# Replacements in a nanobody against a DUF4326 protein

The target is a DUF4326 domain-containing protein from Phaeodactylibacter sp.

Target sequence: MPKRIHRKTRYTKLPEGAVLVTRGSRWGNPFRLVEHGGEYTREESIRLYREYIIKKIREEPERYDLSLLRGKDLACSCKLEELCHGDVLLELANGPAFA

Starting nanobody, numbered sequentially along the chain: QVQLQESGGGLVQAGGSLRLSCAASGRTSSIILMGWYRQAPGKERELVATIIGRKPPSYADSVRGRFTIARDNAKNTVYLQMNSLNPEDTAVYYCNALSFDRRRGRTYDYWGQGTQVTVSS

Predicted starting complex, target first:
């Protein structure tokens, strides 16, 4: 099953086929956490990201093509025990709504 | 393709409740997300609630604690239970489905025709 990968540093070598979903990628979360100099709690950031990414997929379907993520492990800087925008992406790419 | 049919709208007094239903038909196995949006006159359509896979539902701040989205997988139907309604909830409510066609690698966005909810003071 596709999973999140914690990327400790930019030098961390990713497994083959993993996709970066960090801030520098098209999949990045623009709602920065207070702990990183932003204005959002983790829960708020992820809720806003969910609405944001759905809108991006709707408005720019070629750029935000879920086939790029489906079946792929997703790498971000968030710790695995923390909620992360990568969890939203995993669910959208790999899960049906009526499962 | 997917078809969406809303029902349950109407006129209700402030403080009252309504339950909206949205039945999905067609290629429902490709649906990855269902939700409710609303649009008041002169305003942009805004997200009210969504359900994705097995994750907890997500709600707009303005409806959190008052509205509940739920699903009936056997009927391919989602519901929006709206409690403690106030006049600011007056809007056309639209059911939405986002589908993902794995063969084409494309997402498709489907909307119902909308159902009017009017909350009088």
């Amino acid at each position: 099953m596709p999973k999140r990968i914690h990327r400790k540093t930019r030098y961390t070598k990713l497994p083959e086929g993993a996709v970066l979903v960090t801030r520098g990628s098209r999949w990045g979360n623009p709602f920065r956490l207070v702990e990183h100099g932003g204005e959002y709690t983790r829960e708020e950031s992820i809720r806003l990201y969910r609405e944001y990414i759905i809108k991006k997929i709707r408005e720019e379907p070629e750029r935000y093509d879920l086939s790029l993520l489906r079946g792929k492990d997703l790498a971000c800087s968030c710790k695995l025990e923390e909620l992360c925008h990568g969890d939203v992406l995993l669910e959208l790419a790999n899960g049906p709504a009526f499962a | 393709q997917v078809q969406l049919q809303e029902s349950g709208g109407g006129l209700v007094q402030a403080g009252g409740s309504l339950r909206l239903s949205c039945a999905a038909s067609g290629r429902t196995s490709s649906i990855i997300l269902m939700g409710w949006y609303r649009q008041a006159p002169g305003k942009e359509r805004e997200l009210v609630a969504t359900i994705i896979g097995r994750k907890p539902p997500s709600y707009a701040d303005s409806v959190r604690g008052r509205f509940t989205i739920a699903r009936d997988n056997a009927k391919n139907t989602v519901y929006l239970q709206m409690n403690s309604l106030n006049p600011e909830d007056t809007a056309v409510y639209y059911c939405n489905a986002l589908s993902f066609d794995r063969r084409r690698g494309r997402t498709y966005d489907y909307w119902g025709q909308g159902t009017q909810v009017t909350v009088s003071s």

All structures and binding outcomes here are computed, and none has been checked by experiment.

## Trial 1: Thr50Ser

Binder Thr50, in CDR2, hydrogen-bonds to target Arg50 through both backbone and side chain. Could you say whether Thr50Ser is a favourable change for binding?

It is predicted to be neutral, so the starting design remains the current lead. Serine keeps the same hydrogen bonds, which suggests that threonine's methyl group adds little.

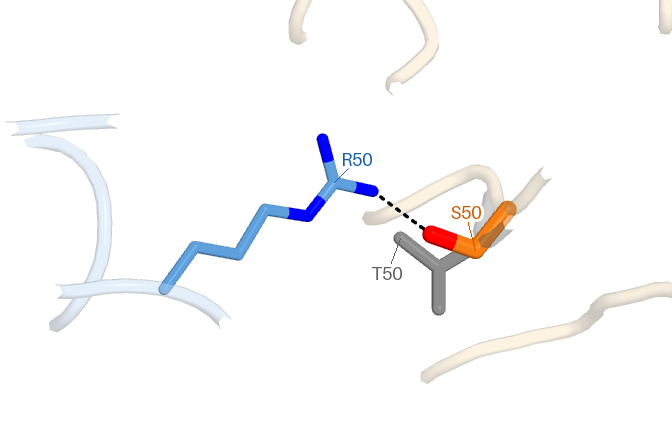
Thr50Ser beside target Arg50, with the old side chain in gray, the new one in orange and the target in blue. In every panel, a dashed line is a polar contact in that particular model; some don't hold up in repeat predictions, and the text doesn't count them.

## Trial 2: Met34Ile and Ile52Leu

Binder Met34, in CDR1, rests against Phe98 in the target's tail, while Ile52, in CDR2, meets the target's helical residues Arg50, Glu91 and Leu92. Are Met34Ile and Ile52Leu together favourable or unfavourable?

Favourable, by prediction, and both enter the current lead. The new side chains keep the same partners, so the contacts do not explain the gain. A better hydrophobic fit is plausible, but this trial cannot credit either replacement alone.

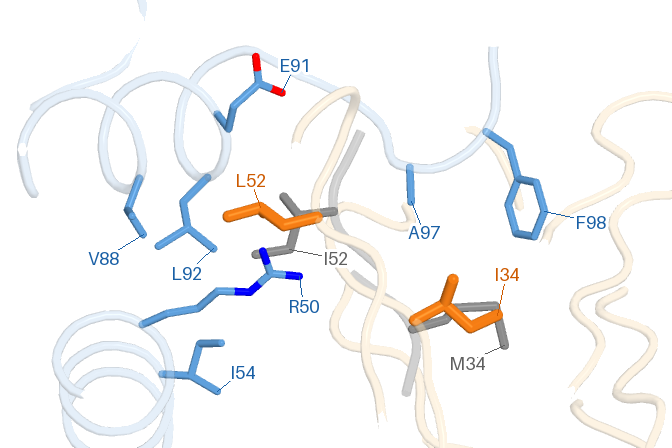
Met34Ile and Ile52Leu with target Arg50, Glu91, Leu92 and Phe98.

## Trial 3: Ser58Met

Binder Ser58, in CDR2, lies against target Arg50. True or false: Ser58Met strengthens binding?

False; predicted binding is essentially unchanged, and serine stays. Methionine reaches target Arg47 and Glu51 as well as Arg50, but a nonpolar chain probably gains little among these charged residues.

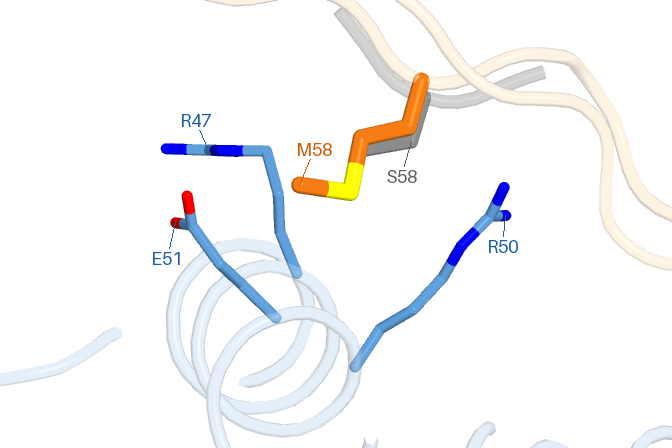
Ser58Met with target Arg47, Arg50 and Glu51.

## Trial 4: Ile32Leu

Binder Ile32, in CDR1, only grazes target Leu66, Leu92, Gly95, Pro96 and Ala97. Would Ile32Leu tighten or loosen the grip?

The modelled grip loosens greatly, so isoleucine stays. No reliable placement of the variant emerges, leaving no contacts to inspect. Isoleucine branches next to the backbone and may help shape CDR1 in a way leucine cannot.

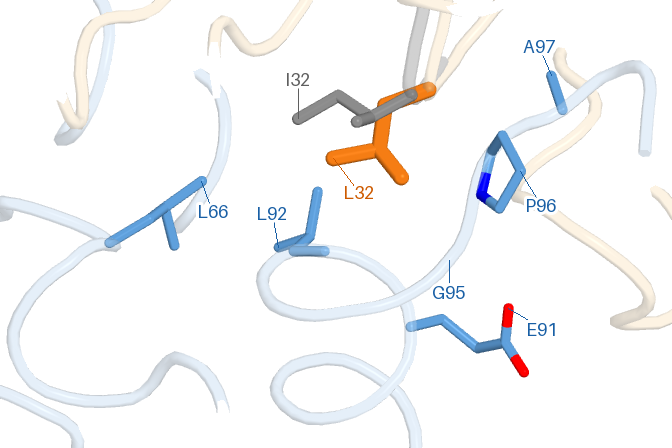
Ile32Leu near target Leu66, Leu92, Gly95, Pro96 and Ala97.

## Trial 5: Phe100Tyr

Binder Phe100, in CDR3, lays its ring against target Leu66, Ser67 and Arg70. True or false: Phe100Tyr would boost affinity?

False; predicted affinity goes down, and phenylalanine is kept. Tyrosine still meets target Leu66 and Ser67 and adds a hydrogen bond to the Ser67 backbone, but loses Arg70. That bond may not repay the lost packing and the cost of stripping water from the hydroxyl.

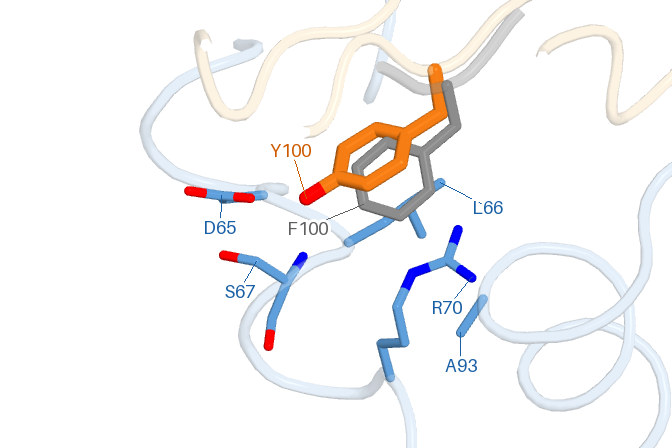
Phe100Tyr with target Leu66, Ser67 and Arg70.

## Trial 6: Ser29Phe

Binder Ser29, in CDR1, just brushes target Pro96. Tighter or looser binding after Ser29Phe?

Neither, really, in the prediction, and the current lead stands. The ring also does no more than brush Pro96, so this position seems too peripheral for extra bulk to matter.

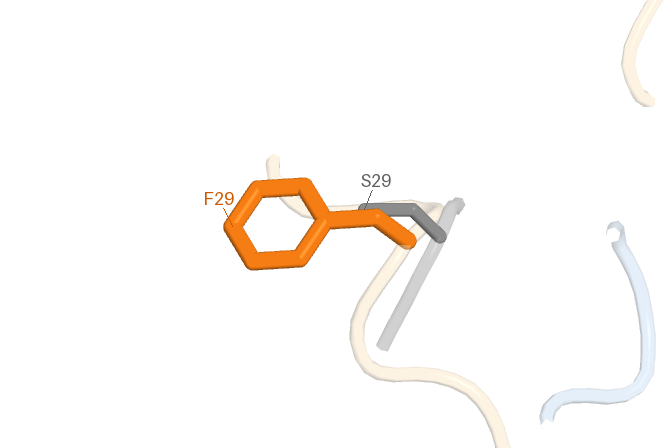
Ser29Phe, with no target residue close enough to be drawn.

## Trial 7: Asp109Trp

Binder Asp109, in CDR3, sits against Arg58 on a target helix and forms a salt bridge with it. Would you call Asp109Trp a favourable change?

No, it is predicted to be strongly unfavourable, and aspartate stays. The variant has no dependable bound structure. Tryptophan removes the charge that pairs with target Arg58 and adds considerable bulk, and either could be responsible.

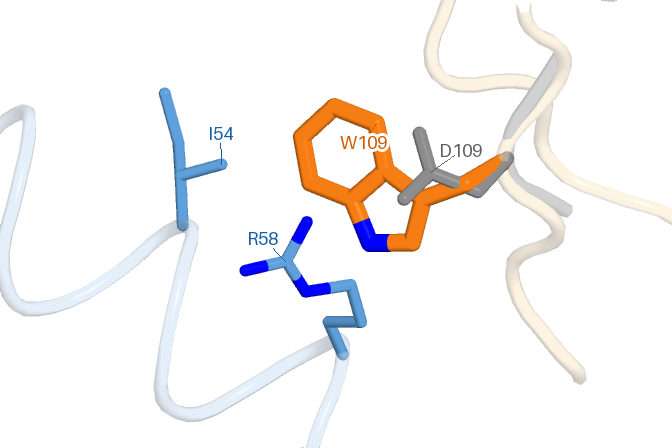
Asp109Trp with target Ile54 and Arg58.

## Trial 8: Pro56Thr

Binder Pro56, in CDR2, makes only glancing contact with target Arg50. Is Pro56Thr favourable or unfavourable?

Unfavourable, as computed, so proline remains. Threonine gains a backbone hydrogen bond to target Arg50, but target Glu91 loses both its backbone hydrogen bond with binder Arg54 and its packing with binder Lys55. Proline's rigidity probably holds those neighbours in place.

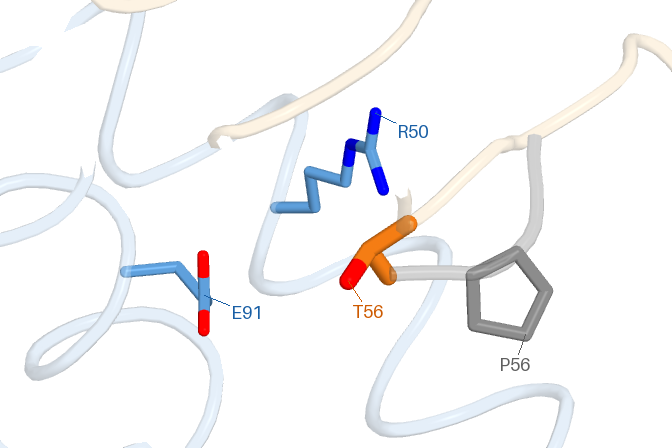
Pro56Thr with target Arg50 and Glu91.

## Trial 9: Thr107Phe

Binder Thr107, in CDR3, leans on target Ile57. True or false: Thr107Phe strengthens binding?

False; predicted binding gets weaker, and threonine is kept. The ring meets target Leu66 instead of Ile57, and binder Phe100 loses its own contact with Leu66. Although binder Ile32 picks up target Gly95, the two rings may be competing for one patch.

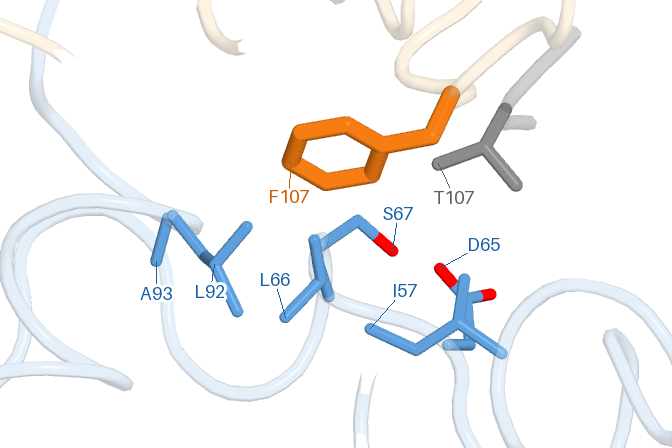
Thr107Phe with target Ile57, Leu66 and Ser67.

## Trial 10: Leu52Asn

Binder Leu52 nestles among target Arg50, Glu91 and Leu92. Would Leu52Asn tighten or loosen the grip?

It is expected to loosen it sharply, and leucine stays. The complex can no longer be modelled with confidence. Asparagine is near leucine in size but polar, so it probably suits neither target Leu92 nor the nonpolar stems of Arg50 and Glu91.

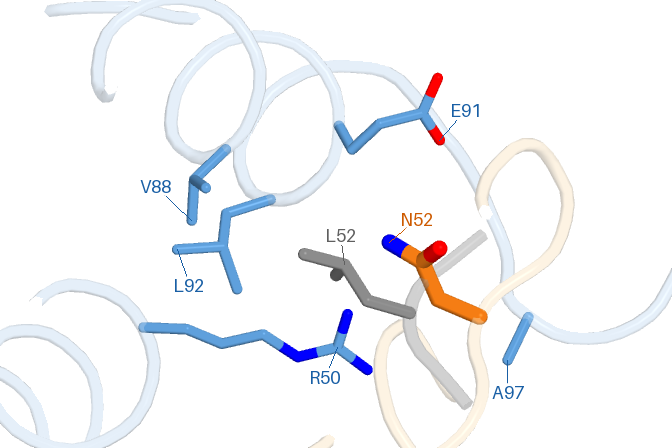
Leu52Asn, laid onto the current lead's pose, with target Arg50, Val88, Glu91 and Leu92.

## Trial 11: Arg102Leu

Binder Arg102, in CDR3, touches target Arg70, bringing two positive charges close. True or false: Arg102Leu would boost affinity?

False; computed affinity stays level, and arginine remains. Leucine keeps the contact without the like charge. Perhaps water already screens the repulsion, leaving little to gain.

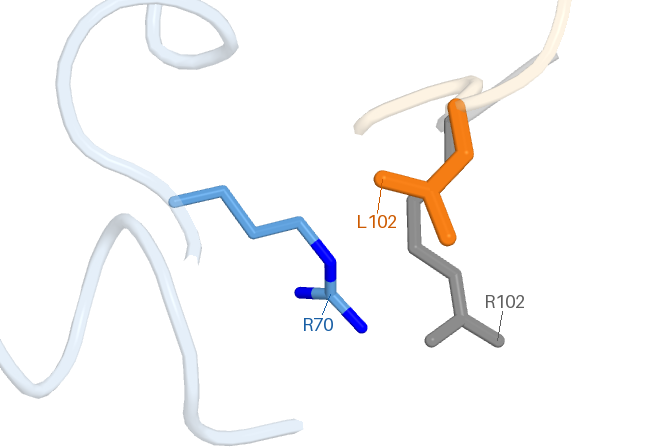
Arg102Leu beside target Arg70.

## Trial 12: Leu98Phe

Binder Leu98, in CDR3, scarcely reaches target Ile54 and Arg58. Tighter or looser binding after Leu98Phe?

Tighter, by prediction, and the replacement joins the current lead. The ring settles against target Ile54, Ile57 and Arg58. It likely fills space that leucine leaves open along this helix, where the isoleucines and the arginine's stem offer a nonpolar surface.

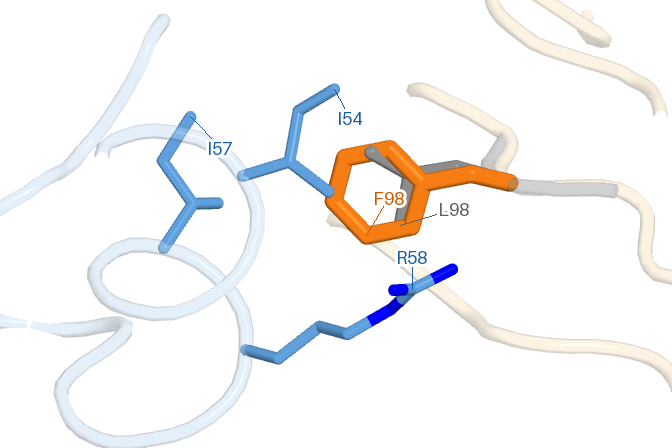
Binder Leu98Phe with target Ile54, Ile57 and Arg58.

## Trial 13: Leu52Pro

Binder Leu52 still contacts target Arg50, Glu91 and Leu92. Could you say whether Leu52Pro is a favourable change?

No, the prediction is strongly unfavourable, and leucine is kept. As with asparagine, no trustworthy bound arrangement appears. Both probably lack the nonpolar reach of leucine or isoleucine, and proline may also distort the CDR2 backbone.

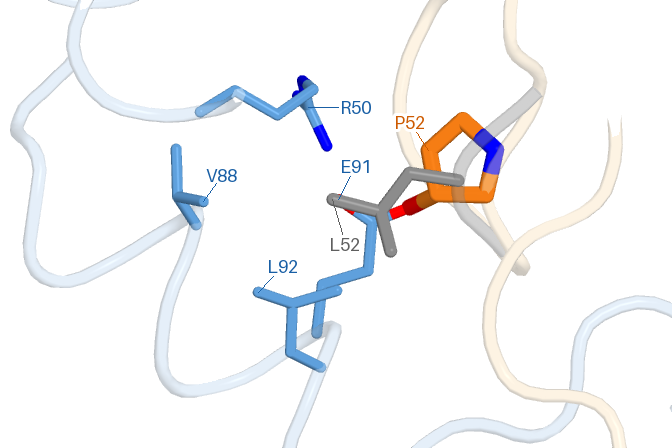
Leu52Pro with target Arg50, Val88, Glu91 and Leu92.

## Trial 14: Lys55Leu

Binder Lys55, in CDR2, lies along target Glu91. Is Lys55Leu favourable or unfavourable?

Favourable, as modelled, and it is carried into the current lead. Leucine contacts target Asp87 and Val88 as well as Glu91. Lysine makes no salt bridge here despite the acidic neighbours, so covering Val88 with a nonpolar side chain seems worth more than the charge.

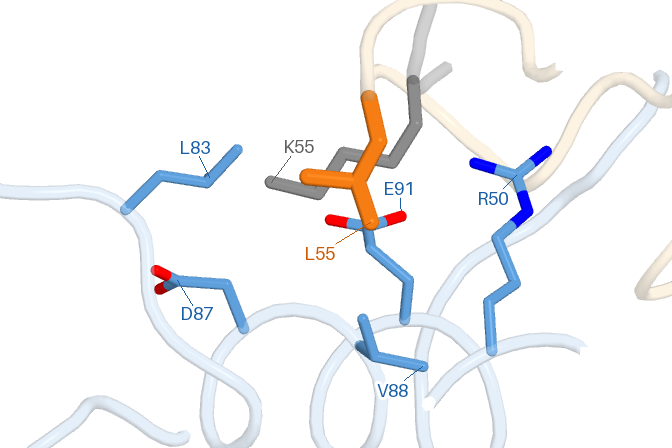
Lys55Leu with target Asp87, Val88 and Glu91.

## Trial 15: Leu52Ile and Leu55Lys

Binder Leu52 now touches target Arg50, Val88, Glu91 and Leu92, and binder Leu55 touches Asp87, Val88 and Glu91. True or false: restoring the starting residues with Leu52Ile and Leu55Lys strengthens binding?

False; predicted binding gets much weaker, and both leucines stay. Each position loses target Val88 while keeping its other partners, and binder Ile31 stops packing against target Ala97. Undoing trial 14 likely explains part of the drop. Its size hints that leucine also beats isoleucine at position 52, though this comparison does not separate the two replacements.

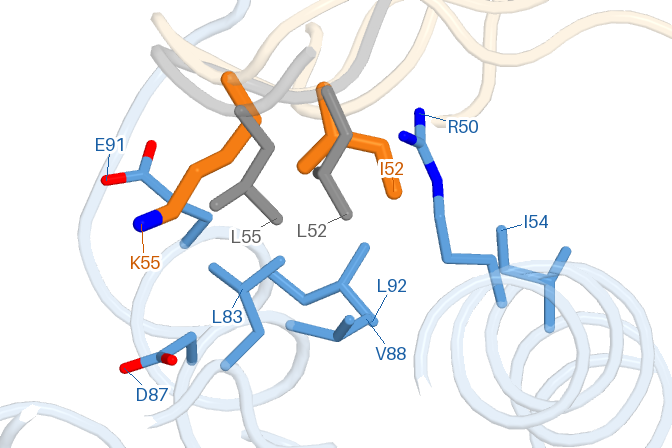
Leu52Ile and Leu55Lys with target Arg50, Asp87, Val88, Glu91 and Leu92.

## Trial 16: Ile34Leu

Binder Ile34, in CDR1, presses on Phe98 of the target's tail. Would Ile34Leu tighten or loosen the grip?

It tightens the modelled grip and becomes part of the current lead. Leucine touches target Ala97 as well as Phe98, and the binder's framework residues Ala24 and Asn76 now meet that ring too. Some packing is lost, between binder Leu47, Thr107 and Asp109 and target Glu51, Ile57 and Arg58 respectively. Moving the branch away from the backbone may seat the tail well enough to outweigh this.

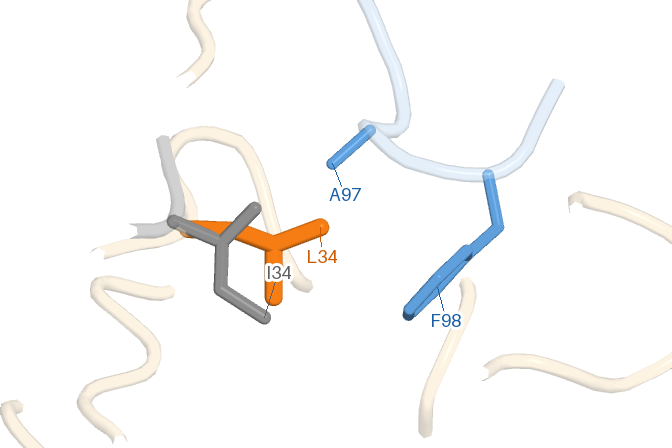
Ile34Leu with target Ala97 and Phe98.

## Trial 17: Phe98Trp

The binder's own Phe98, in CDR3, now rests on target Ile57 and Arg58. True or false: Phe98Trp would boost affinity?

False; predicted affinity falls, so phenylalanine remains. Tryptophan adds target Ile54 and Leu92, but binder Ile32 loses Leu92 and binder Asn96 loses its hydrogen bond to target Arg58. Leucine seems to underfill this site and tryptophan to crowd it.

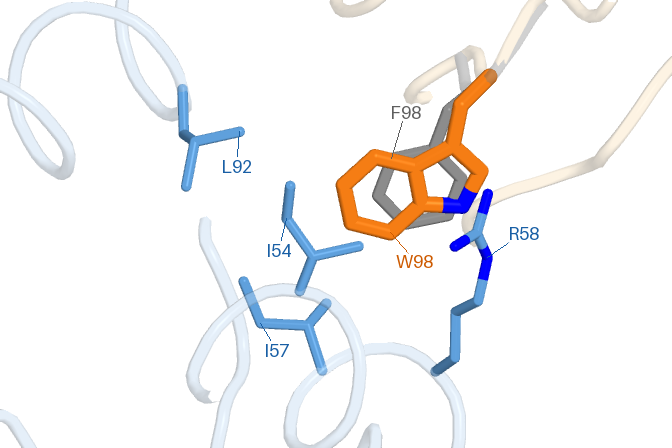
Binder Phe98Trp with target Ile54, Ile57, Arg58 and Leu92.

## Trial 18: Leu34Phe

Binder Leu34 sits against target Ala97 and Phe98. Tighter or looser binding after Leu34Phe?

Looser, by prediction, and leucine stays. The new ring makes no consistent target contact, and binder Ala24 and Ile31 lose target Phe98. Binder Arg71 gains contact with that residue, Leu47 regains target Glu51 and Asp61 forms a salt bridge with target Arg47, but these do not compensate. The ring may intrude on room that the aliphatic side chains leave for the tail.

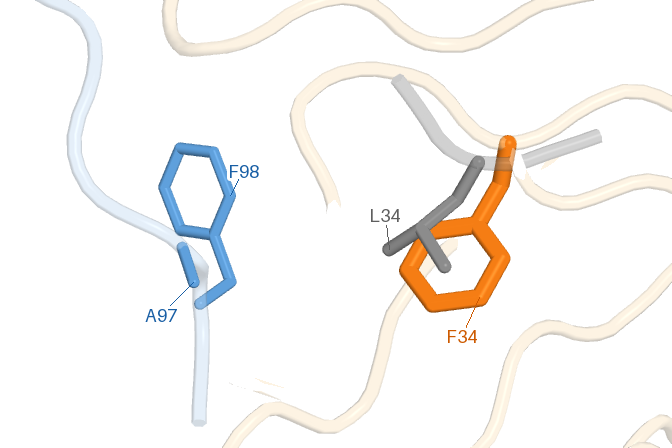
Leu34Phe with target Ala97 and Phe98.

## The final design and what the target asks of it

The best design overall is the lead from trial 16. It carries Met34Leu, Ile52Leu, Lys55Leu and Leu98Phe, has a confidently modelled interface, and is predicted to bind far better than the start.

Final sequence: QVQLQESGGGLVQAGGSLRLSCAASGRTSSIILLGWYRQAPGKERELVATILGRLPPSYADSVRGRFTIARDNAKNTVYLQMNSLNPEDTAVYYCNAFSFDRRRGRTYDYWGQGTQVTVSS

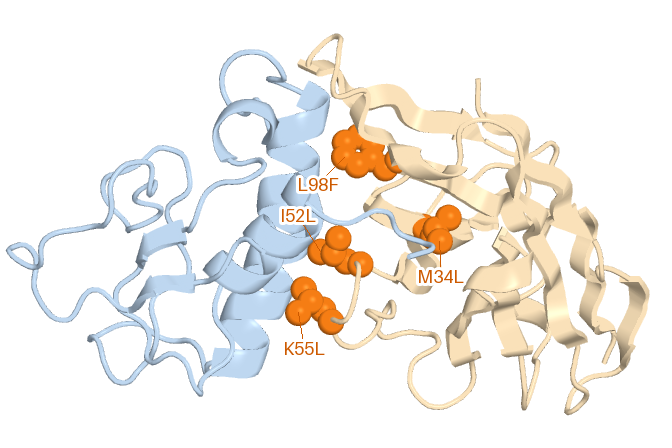
The whole final complex, with the target in pale blue, the binder in pale orange and the side chains that differ from the start as orange spheres.

The predictions favour well-fitted nonpolar side chains in three places. At the target's tail, binder Leu34 helps enclose target Phe98, while binder Ile31 pairs with the backbone of target Ala97. On the helix bearing target Val88, Glu91 and Leu92, they favour leucines at binder positions 52 and 55. In CDR3 they favour phenylalanine at 98, against target Ile57 and Arg58, and at 100, against target Leu66 and Ser67.

They also favour keeping the polar links from binder Asp109 and Asn96 to target Arg58, along with binder Ile32 and Pro56, which may hold their loops in shape. Binder positions 29, 50, 58 and 102 are indifferent to the replacements tried.

The predictions argue against asparagine or proline at 52, a return to lysine at 55, a hydroxyl on the ring at 100, phenylalanine at 34 or 107, and tryptophan at 98 or 109. On this target, a new contact tends not to pay when it costs neighbouring residues theirs.